# Fitting a nanobody to the helical face of an slr1659 regulator

How do you grip a surface that is oily in one place and charged right beside it? Our target, an slr1659 superfamily regulator from Nannocystis sp., presents helices on which leucines and valines lie among lysines and other polar residues. A binder has to cover the greasy parts without stranding the polar ones away from water.

Target sequence: MEVRETEAVVRFSPETATVYFSGALRLANVKAYDNVAKLLHAAAAQVGEQPLVLDFKELKFLNSSGITALSLFVVGARKAGKPQLKLVGSKATAWQQKSLANFQMLWKEVPLVIE

Starting nanobody: QVQLVESGGGLVQPGGSLRLSCAASGFISSVDVFAWFRQAPGKEREGVSWLFTIVGFTTYVDSVKDRFTISRHNANNTVYLQMNMLKPEDTAIYYCAASEVPEPWTSVEGFAYWGQGTQVTVSS

Every structure and binding outcome here is computed, not measured. Numbering runs sequentially along each chain, not by an antibody scheme. Each mutant is compared with the working design, the best so far, which stays unchanged unless a mutant is carried forward. Swaps are always in the binder.

## The three CDR loops

Problem: The binder's Trp105, in CDR3, lies against the target's Asp34, Ala37, His41, Ala69 and Leu72. Does the binder bind better with methionine in its place?

Solution: No, predicted binding is about the same. Methionine keeps only target Leu72, but the binder's Asp32 and Val33 now reach target Val75 and Leu72, which may compensate.

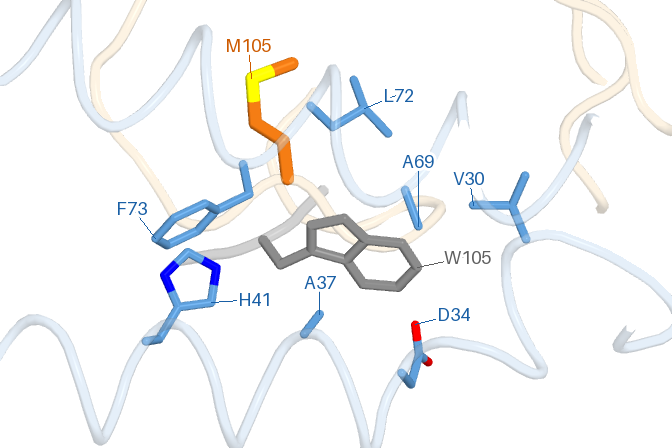
Methionine in place of Trp105 near target Asp34, His41 and Leu72, with the old side chain gray, the new one orange and target residues blue. Throughout, dashed lines are the polar contacts of just the one model drawn; some don't hold up in repeat predictions, and the text doesn't count them.

Problem: Consider leucine in place of Ser30, glycine in place of Asp32, phenylalanine in place of Val55 and proline in place of Thr59. Ser30 grazes target Lys79, Asp32 forms a salt bridge with it, Val55 touches target Met105, and Thr59 hydrogen-bonds to target Thr68. Worth it?

Solution: Probably not; predicted binding falls sharply, and no reliable pose emerges. Glycine cannot keep the salt bridge and proline may distort the strand, but neither is tested alone.

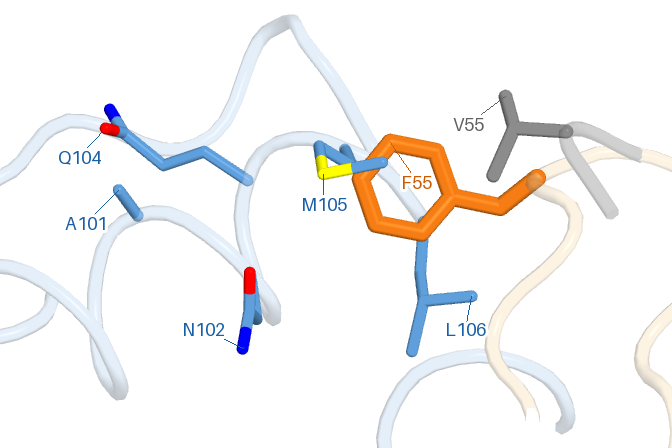
Phenylalanine in place of Val55, overlaid on the earlier pose near target Asn102, Met105 and Leu106.

Problem: Another mutant has glycine in place of Asp32, asparagine in place of Thr59, and lysines in place of Val101 and Pro104. Besides the Lys79 and Thr68 contacts, this involves Val101's against target Val75 and Gly76, and Pro104's light touch on target His41. Does it stick better?

Solution: No, predicted binding is much worse, with no trustworthy pose. Removing an acid and adding lysines plausibly suits this lysine-bearing face poorly.

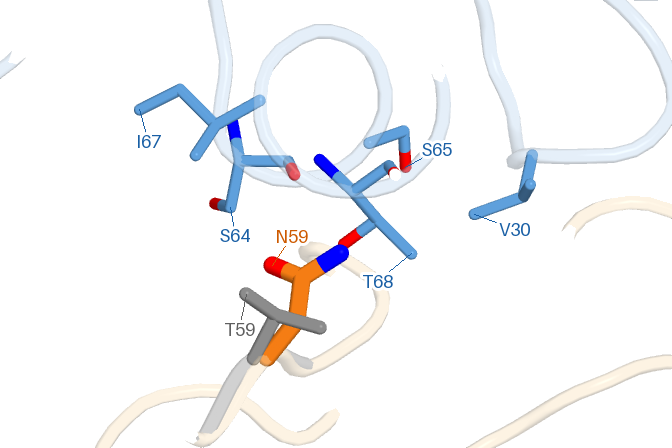
Asparagine in place of Thr59, overlaid on the earlier pose near target Ser64, Ser65 and Thr68.

Problem: Trp50, in CDR2, covers the target's Val30 and Thr68. Does threonine in its place strengthen binding?

Solution: No, modelled binding gets weaker. Threonine only brushes Thr68, and binder Asp62 loses its hydrogen bond to target Asn63. The short side chain probably cannot span what the broad ring covers.

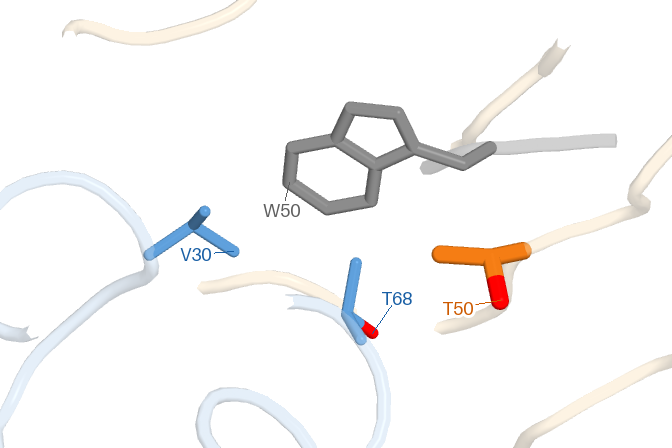
Threonine in place of Trp50, beside target Val30 and Thr68.

Problem: Take methionine in place of Phe52, which nestles among target Ser71, Leu72, Val75 and Leu106. Add tyrosines in place of Ser30, Val55 and Thr59, which meet target Lys79, Met105 and Thr68 respectively. Is this a poorer binder?

Solution: Yes, far poorer by prediction, and its placement is uncertain. Losing the phenyl ring or crowding the interface with tyrosines could be responsible.

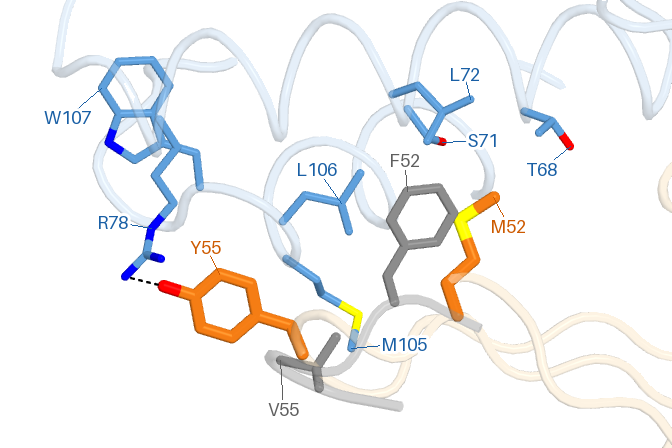
Methionine in place of Phe52 and tyrosine in place of Val55, near target Leu72, Met105 and Leu106.

Problem: Phe57 rests on the target's Asn102 and Leu106. Does the binder do better with isoleucine there?

Solution: No, this single swap is predicted to be much worse, leaving no dependable pose. Both residues are hydrophobic, so the ring's reach and flatness probably matter.

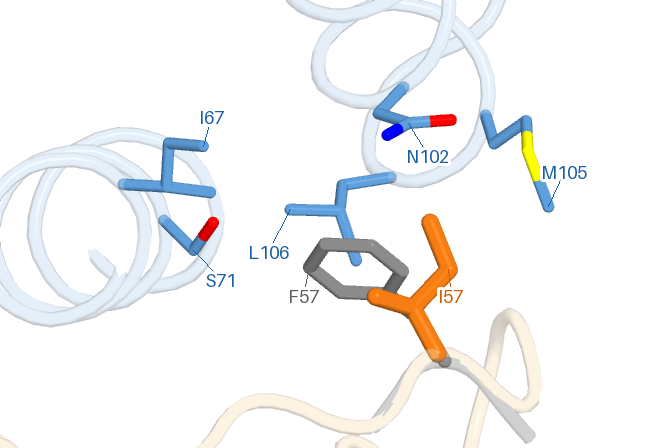
Isoleucine in place of Phe57, overlaid on the earlier pose near target Asn102, Met105 and Leu106.

Problem: Consider isoleucine in place of Ser30, serine in place of Asp32, asparagine in place of Thr59 and tryptophan in place of Glu103. Ser30 and Asp32 meet target Lys79, Thr59 meets Thr68, and Glu103 has no steady partner. Worth trying?

Solution: Probably not; a steep fall in binding is predicted, without a convincing pose. Serine lacks the charge for a salt bridge, though the other swaps may contribute.

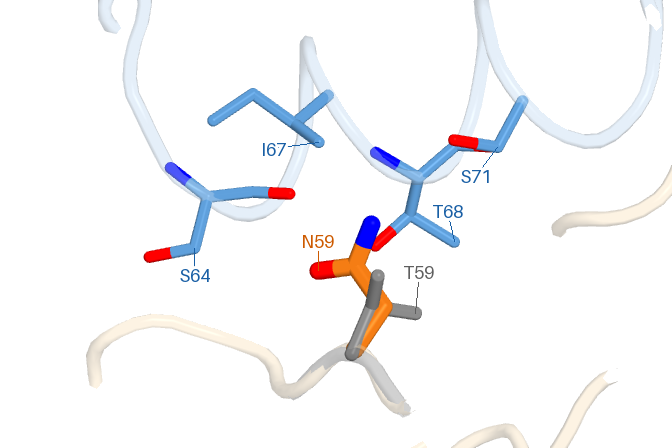
Asparagine in place of Thr59, overlaid on the earlier pose near target Ser64, Ile67 and Thr68.

## CDR1 and CDR3

Problem: The binder's Phe34 makes no steady contact with the target. Does tyrosine in its place make the binder stick better?

Solution: Yes, predicted binding improves, and this becomes the working design. Tyrosine makes no steady contact either. However, binder Val33 now meets target Leu72 and binder Val108 gains a backbone hydrogen bond to target Asp34, while Asp62 loses its bond to target Asn63. The added hydroxyl may act indirectly, repositioning nearby loops.

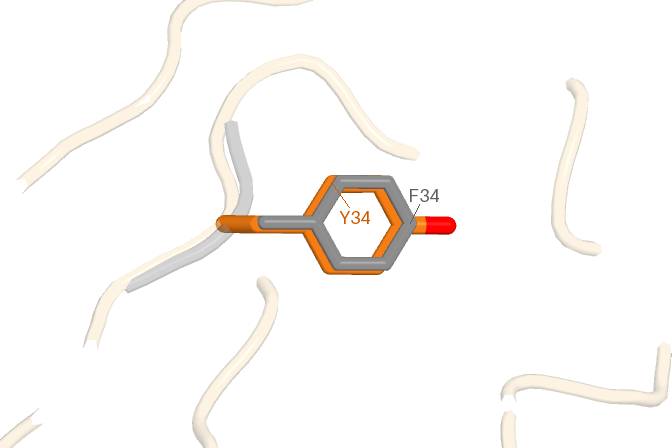
Tyrosine in place of Phe34, with no target residue close enough to draw.

Problem: In CDR3, put isoleucine in place of Ser99, leucine in place of Val101, serine in place of Glu103 and glycine in place of Pro104. Ser99 has no steady partner, Val101 touches target Val75 and Gly76, Glu103 skims target His41, and Pro104 leans on it. Does this strengthen binding?

Solution: Yes, modelled binding strengthens, and all four swaps are carried forward. Leu101 keeps valine's partners, while the other new residues have no steady ones. Binder Pro102 gains target Lys79 and Ala80, and Trp105 trades target Leu72 for Lys38. The loop seems to resettle, with no single swap earning the credit.

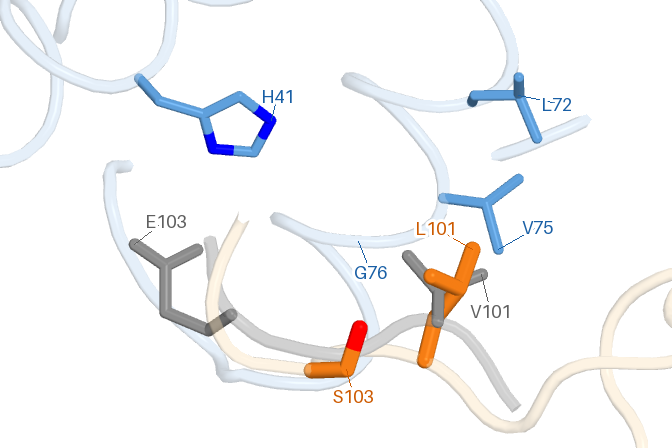
Leucine in place of Val101 and serine in place of Glu103, near target His41, Val75 and Gly76.

Problem: Next come arginine in place of Glu100, serine in place of Pro102, isoleucine in place of Thr106 and alanine in place of Phe111. Only Pro102 has steady contacts, with target Gly76, Lys79 and Ala80. Is this mutant a poorer binder?

Solution: No, it is predicted to be better and becomes the working design. Arg100 and Ser102 touch the target only lightly. Binder Leu101 trades target Gly76 for Leu72 and gains a backbone hydrogen bond to Lys79, while Ser103 gains one to target His41. Binder Val33 and Val108 lose some packing. Together, the swaps may let the loop's backbone fit more closely.

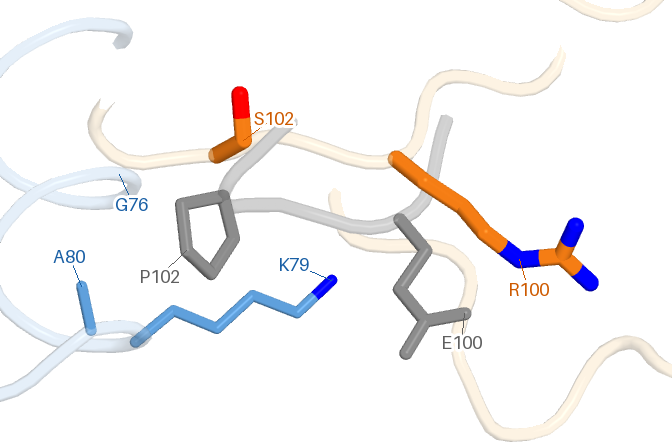
Serine in place of Pro102 and arginine in place of Glu100, near target Gly76, Lys79 and Ala80.

## Across the helical face

Problem: Try glutamates in place of Asp32 and Trp50, valine in place of Phe57 and isoleucine in place of Trp105. Asp32 pairs with target Lys79, Trp50 covers Val30 and Thr68, Phe57 meets Asn102 and Leu106, and Trp105 spans Asp34, Ala37, Lys38 and His41. Does it bind better?

Solution: No, predicted binding is far worse, with no credible pose. Removing these rings probably costs too much packing, consistent with the single swaps at binder positions 50 and 57.

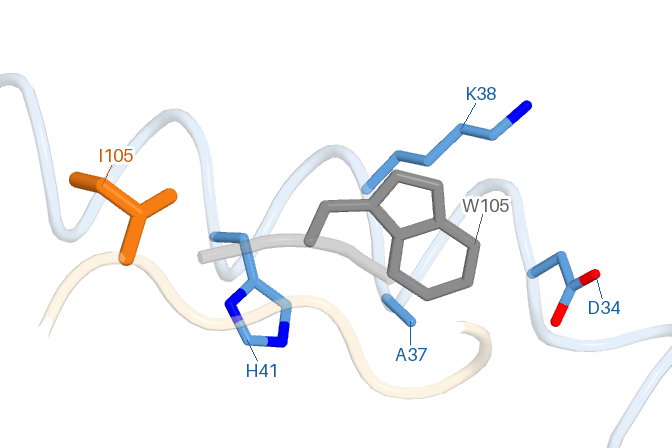
Isoleucine in place of Trp105, overlaid on the earlier pose near target Asp34, Ala37, Lys38 and His41.

Problem: What about leucines in place of Ile99 and Ile106, proline in place of Gly104 and glutamate in place of Ala111? Gly104 grazes target His41, and the rest have no steady contacts. Worth it?

Solution: Probably not; binding is expected to fall. Pro104 makes a backbone hydrogen bond to His41 and touches target Phe73, Gly76, Ala77 and Pro83, while binder Asp62 regains target Asn63. Yet Leu101 loses target Leu72, and the backbone bonds from Leu101 and Ser103 disappear. The new contacts may not repay that rearrangement.

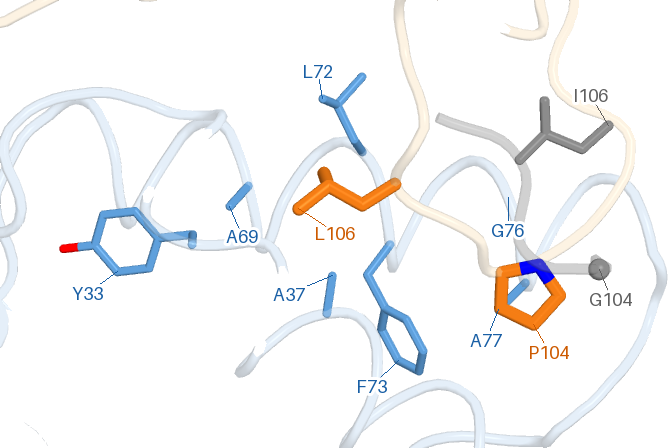
Proline in place of Gly104 and leucine in place of Ile106, with the old binder overlaid on the new pose near target Leu72, Phe73 and Gly76.

Problem: Phe52 sits among the target's Ser71, Leu72, Val75 and Leu106. Does glycine in its place help the binder stick?

Solution: No, it makes predicted binding much worse. Glycine has no steady contact, and the neighbors shift: binder Ile54 moves from target Arg78 to Lys79, and Phe57 loses target Asn102. Deleting the ring probably leaves a hydrophobic hollow unfilled.

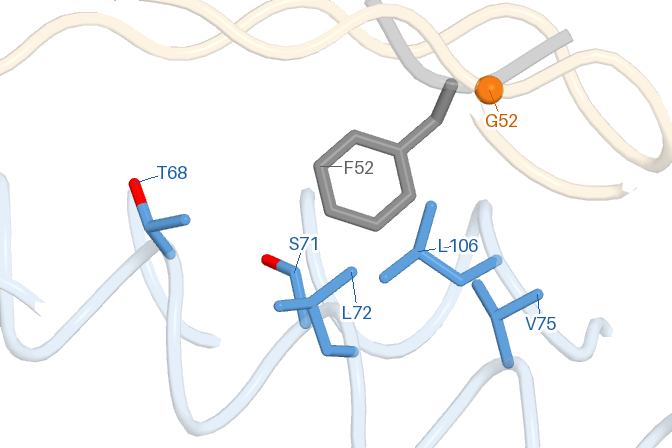
Glycine in place of Phe52, near target Ser71, Leu72, Val75 and Leu106.

Problem: The binder's Ser30 just brushes target Lys79. Does arginine in its place strengthen binding?

Solution: No, computed binding stays about the same. Arginine finds no steady partner, suggesting that this edge position contributes little.

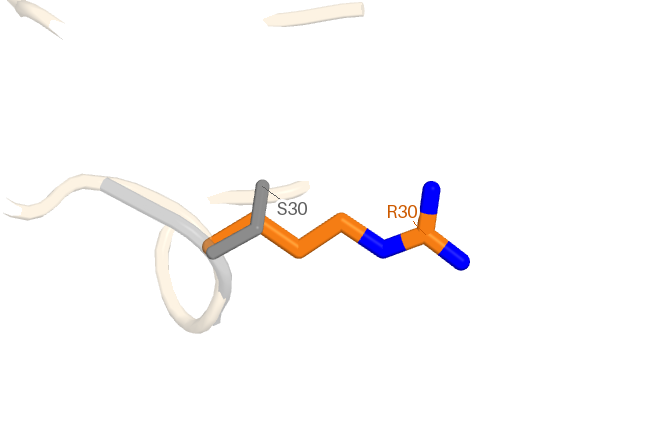
Arginine in place of Ser30, with no target residue close enough to draw.

Problem: Take glutamates in place of Phe52 and Ser103, and alanines in place of Ile54 and Val55. Phe52 fills the patch around target Leu72, Ile54 and Val55 touch target Arg78 and Met105, and Ser103 makes its backbone bond to His41. Is this a poorer binder?

Solution: Yes, much poorer in the prediction, with no settled pose. Burying a charge among leucines is likely costly, and the alanines offer less packing surface.

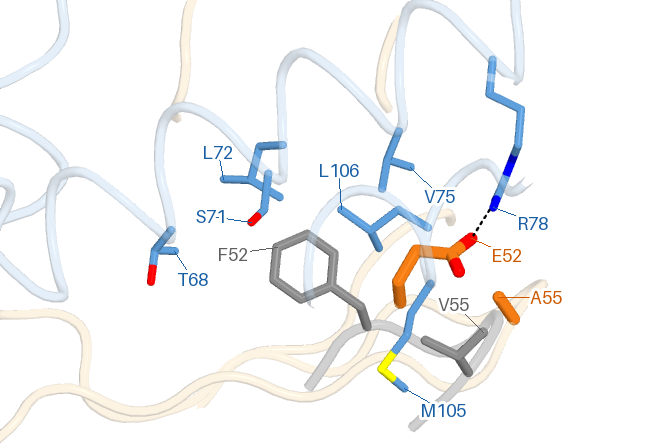
Glutamate in place of Phe52 and alanine in place of Val55, near target Leu72, Val75 and Met105.

Problem: Now try prolines in place of Ser30 and Val55, threonine in place of Asp32 and valine in place of Ile54. Ser30 and Asp32 meet target Lys79, Ile54 meets Arg78, and Val55 meets Met105. Does it bind better?

Solution: No, predicted binding is far worse, and no pose can be trusted. Threonine cannot form the salt bridge, and prolines may strain the loops.

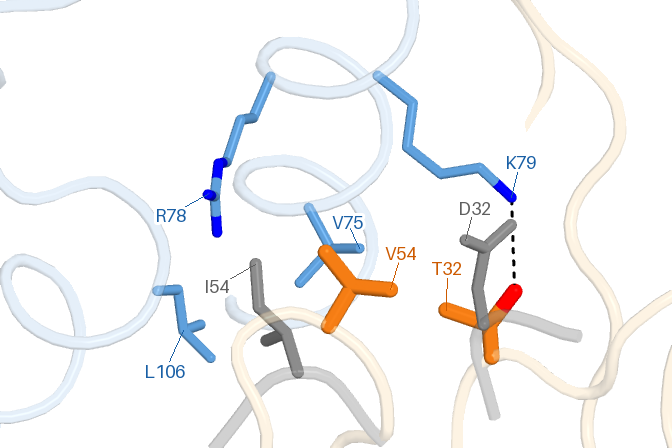
Threonine in place of Asp32 and valine in place of Ile54, near target Val75, Arg78 and Lys79.

## Contacts along the Thr68 to Lys79 helix

Problem: The binder's Thr59 hydrogen-bonds to target Thr68. Is asparagine in its place, this time alone, worth it?

Solution: Not for binding; no real change is expected. Asparagine keeps the bond to Thr68 and also bonds to target Ser64, so added hydrogen bonds need not bring a gain. This swap probably does not explain the earlier losses that included it, although the working design has since changed.

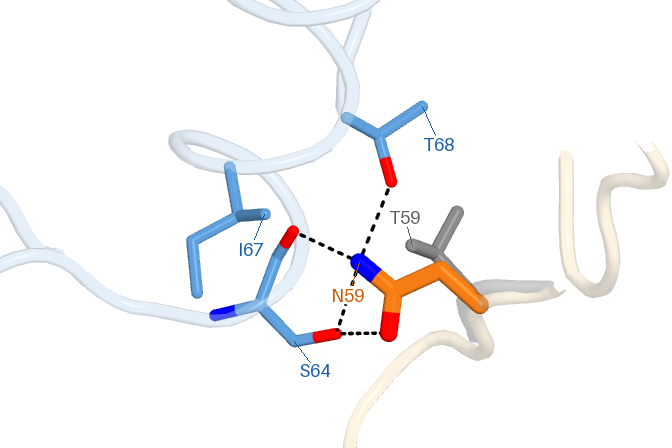
Asparagine in place of Thr59, beside target Ser64, Ile67 and Thr68.

Problem: Consider tryptophan in place of Phe52, lysine in place of Arg100, alanine in place of Leu101 and glycine in place of Ser103. Phe52 and Leu101 share target Leu72 and Val75, Arg100 grazes Lys79, and Leu101 and Ser103 make backbone bonds to Lys79 and His41. Does this stick better?

Solution: No, modelled binding drops steeply. Tryptophan keeps phenylalanine's partners and adds target Thr68, but Ala101 and Gly103 make only glancing contact, without those backbone bonds. A loosened CDR3 is a plausible cause, though the larger ring cannot be cleared.

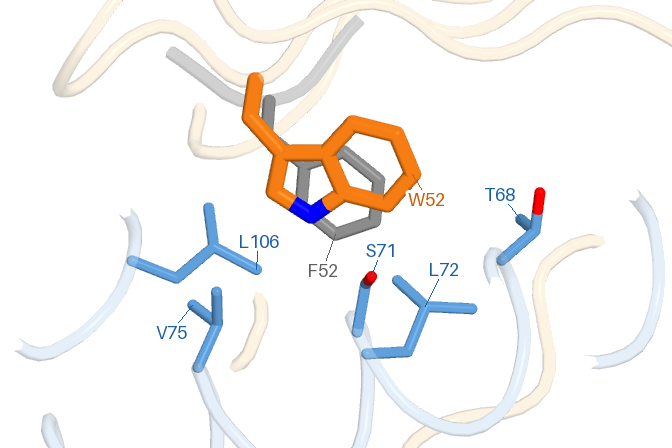
Tryptophan in place of Phe52, near target Thr68, Leu72, Val75 and Leu106.

Problem: The binder's Val33 lightly touches target Leu72. Does threonine in its place strengthen binding?

Solution: No, predicted binding gets much weaker. Threonine touches Leu72 just as lightly, and binder Asp32 gains target Val75, so the contacts do not explain the drop. A hydroxyl may be unwelcome in these greasy surroundings.

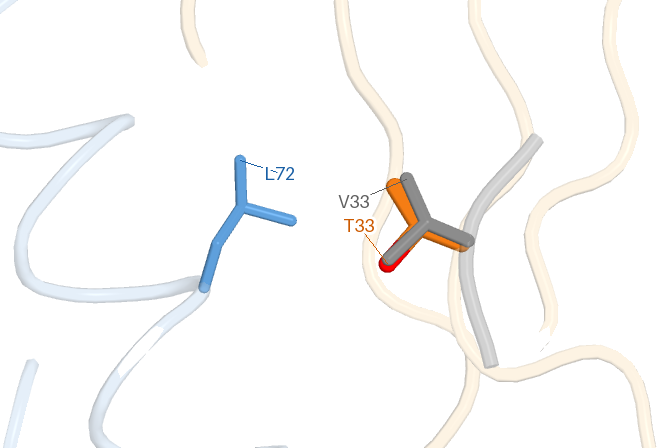
Threonine in place of Val33, beside target Leu72.

## The whole interface

The best design combines Tyr34 with the two retained sets of CDR3 swaps, giving Ile99, Arg100, Leu101, Ser102, Ser103, Gly104, Ile106 and Ala111. It is predicted to bind far better than the start, in a confidently modelled pose.

Final sequence: QVQLVESGGGLVQPGGSLRLSCAASGFISSVDVYAWFRQAPGKEREGVSWLFTIVGFTTYVDSVKDRFTISRHNANNTVYLQMNMLKPEDTAIYYCAAIRLSSGWISVEGAAYWGQGTQVTVSS

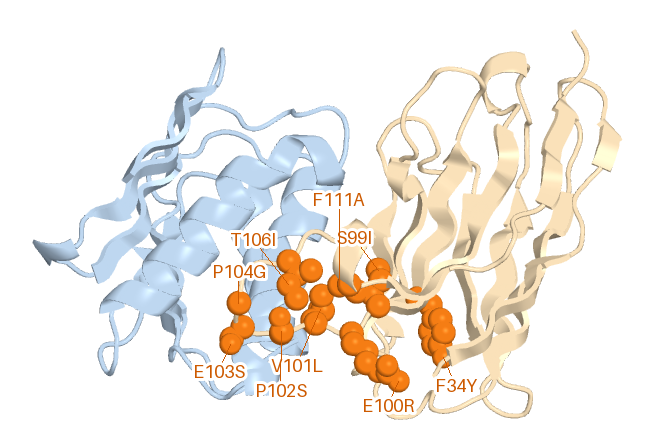
The final complex, with the target pale blue, the binder pale orange and side chains that differ from the start as orange spheres.

What does this target want? The predictions favor an aromatic core on the binder: Trp50 over target Val30 and Thr68, Phe52 against Leu72, Val75 and Leu106, and Phe57 beside Asn102 and Leu106. Around it, they favor nonpolar Val33 and tyrosine at binder position 34, despite little direct contact.

In CDR3, they favor a loop that sets Leu101 against target Leu72 and Val75 and makes backbone hydrogen bonds to Lys79 and His41, although those gains come from grouped swaps. Binder Asp32 looks worth keeping opposite target Lys79, but it is never changed alone. There is more freedom at binder position 30, at 59 with threonine or asparagine, and at 105, where methionine matches tryptophan in the starting design.

The predictions argue against shrinking the CDR2 rings, putting charged or polar groups into the hydrophobic center, and adding contacts at the expense of CDR3's backbone fit.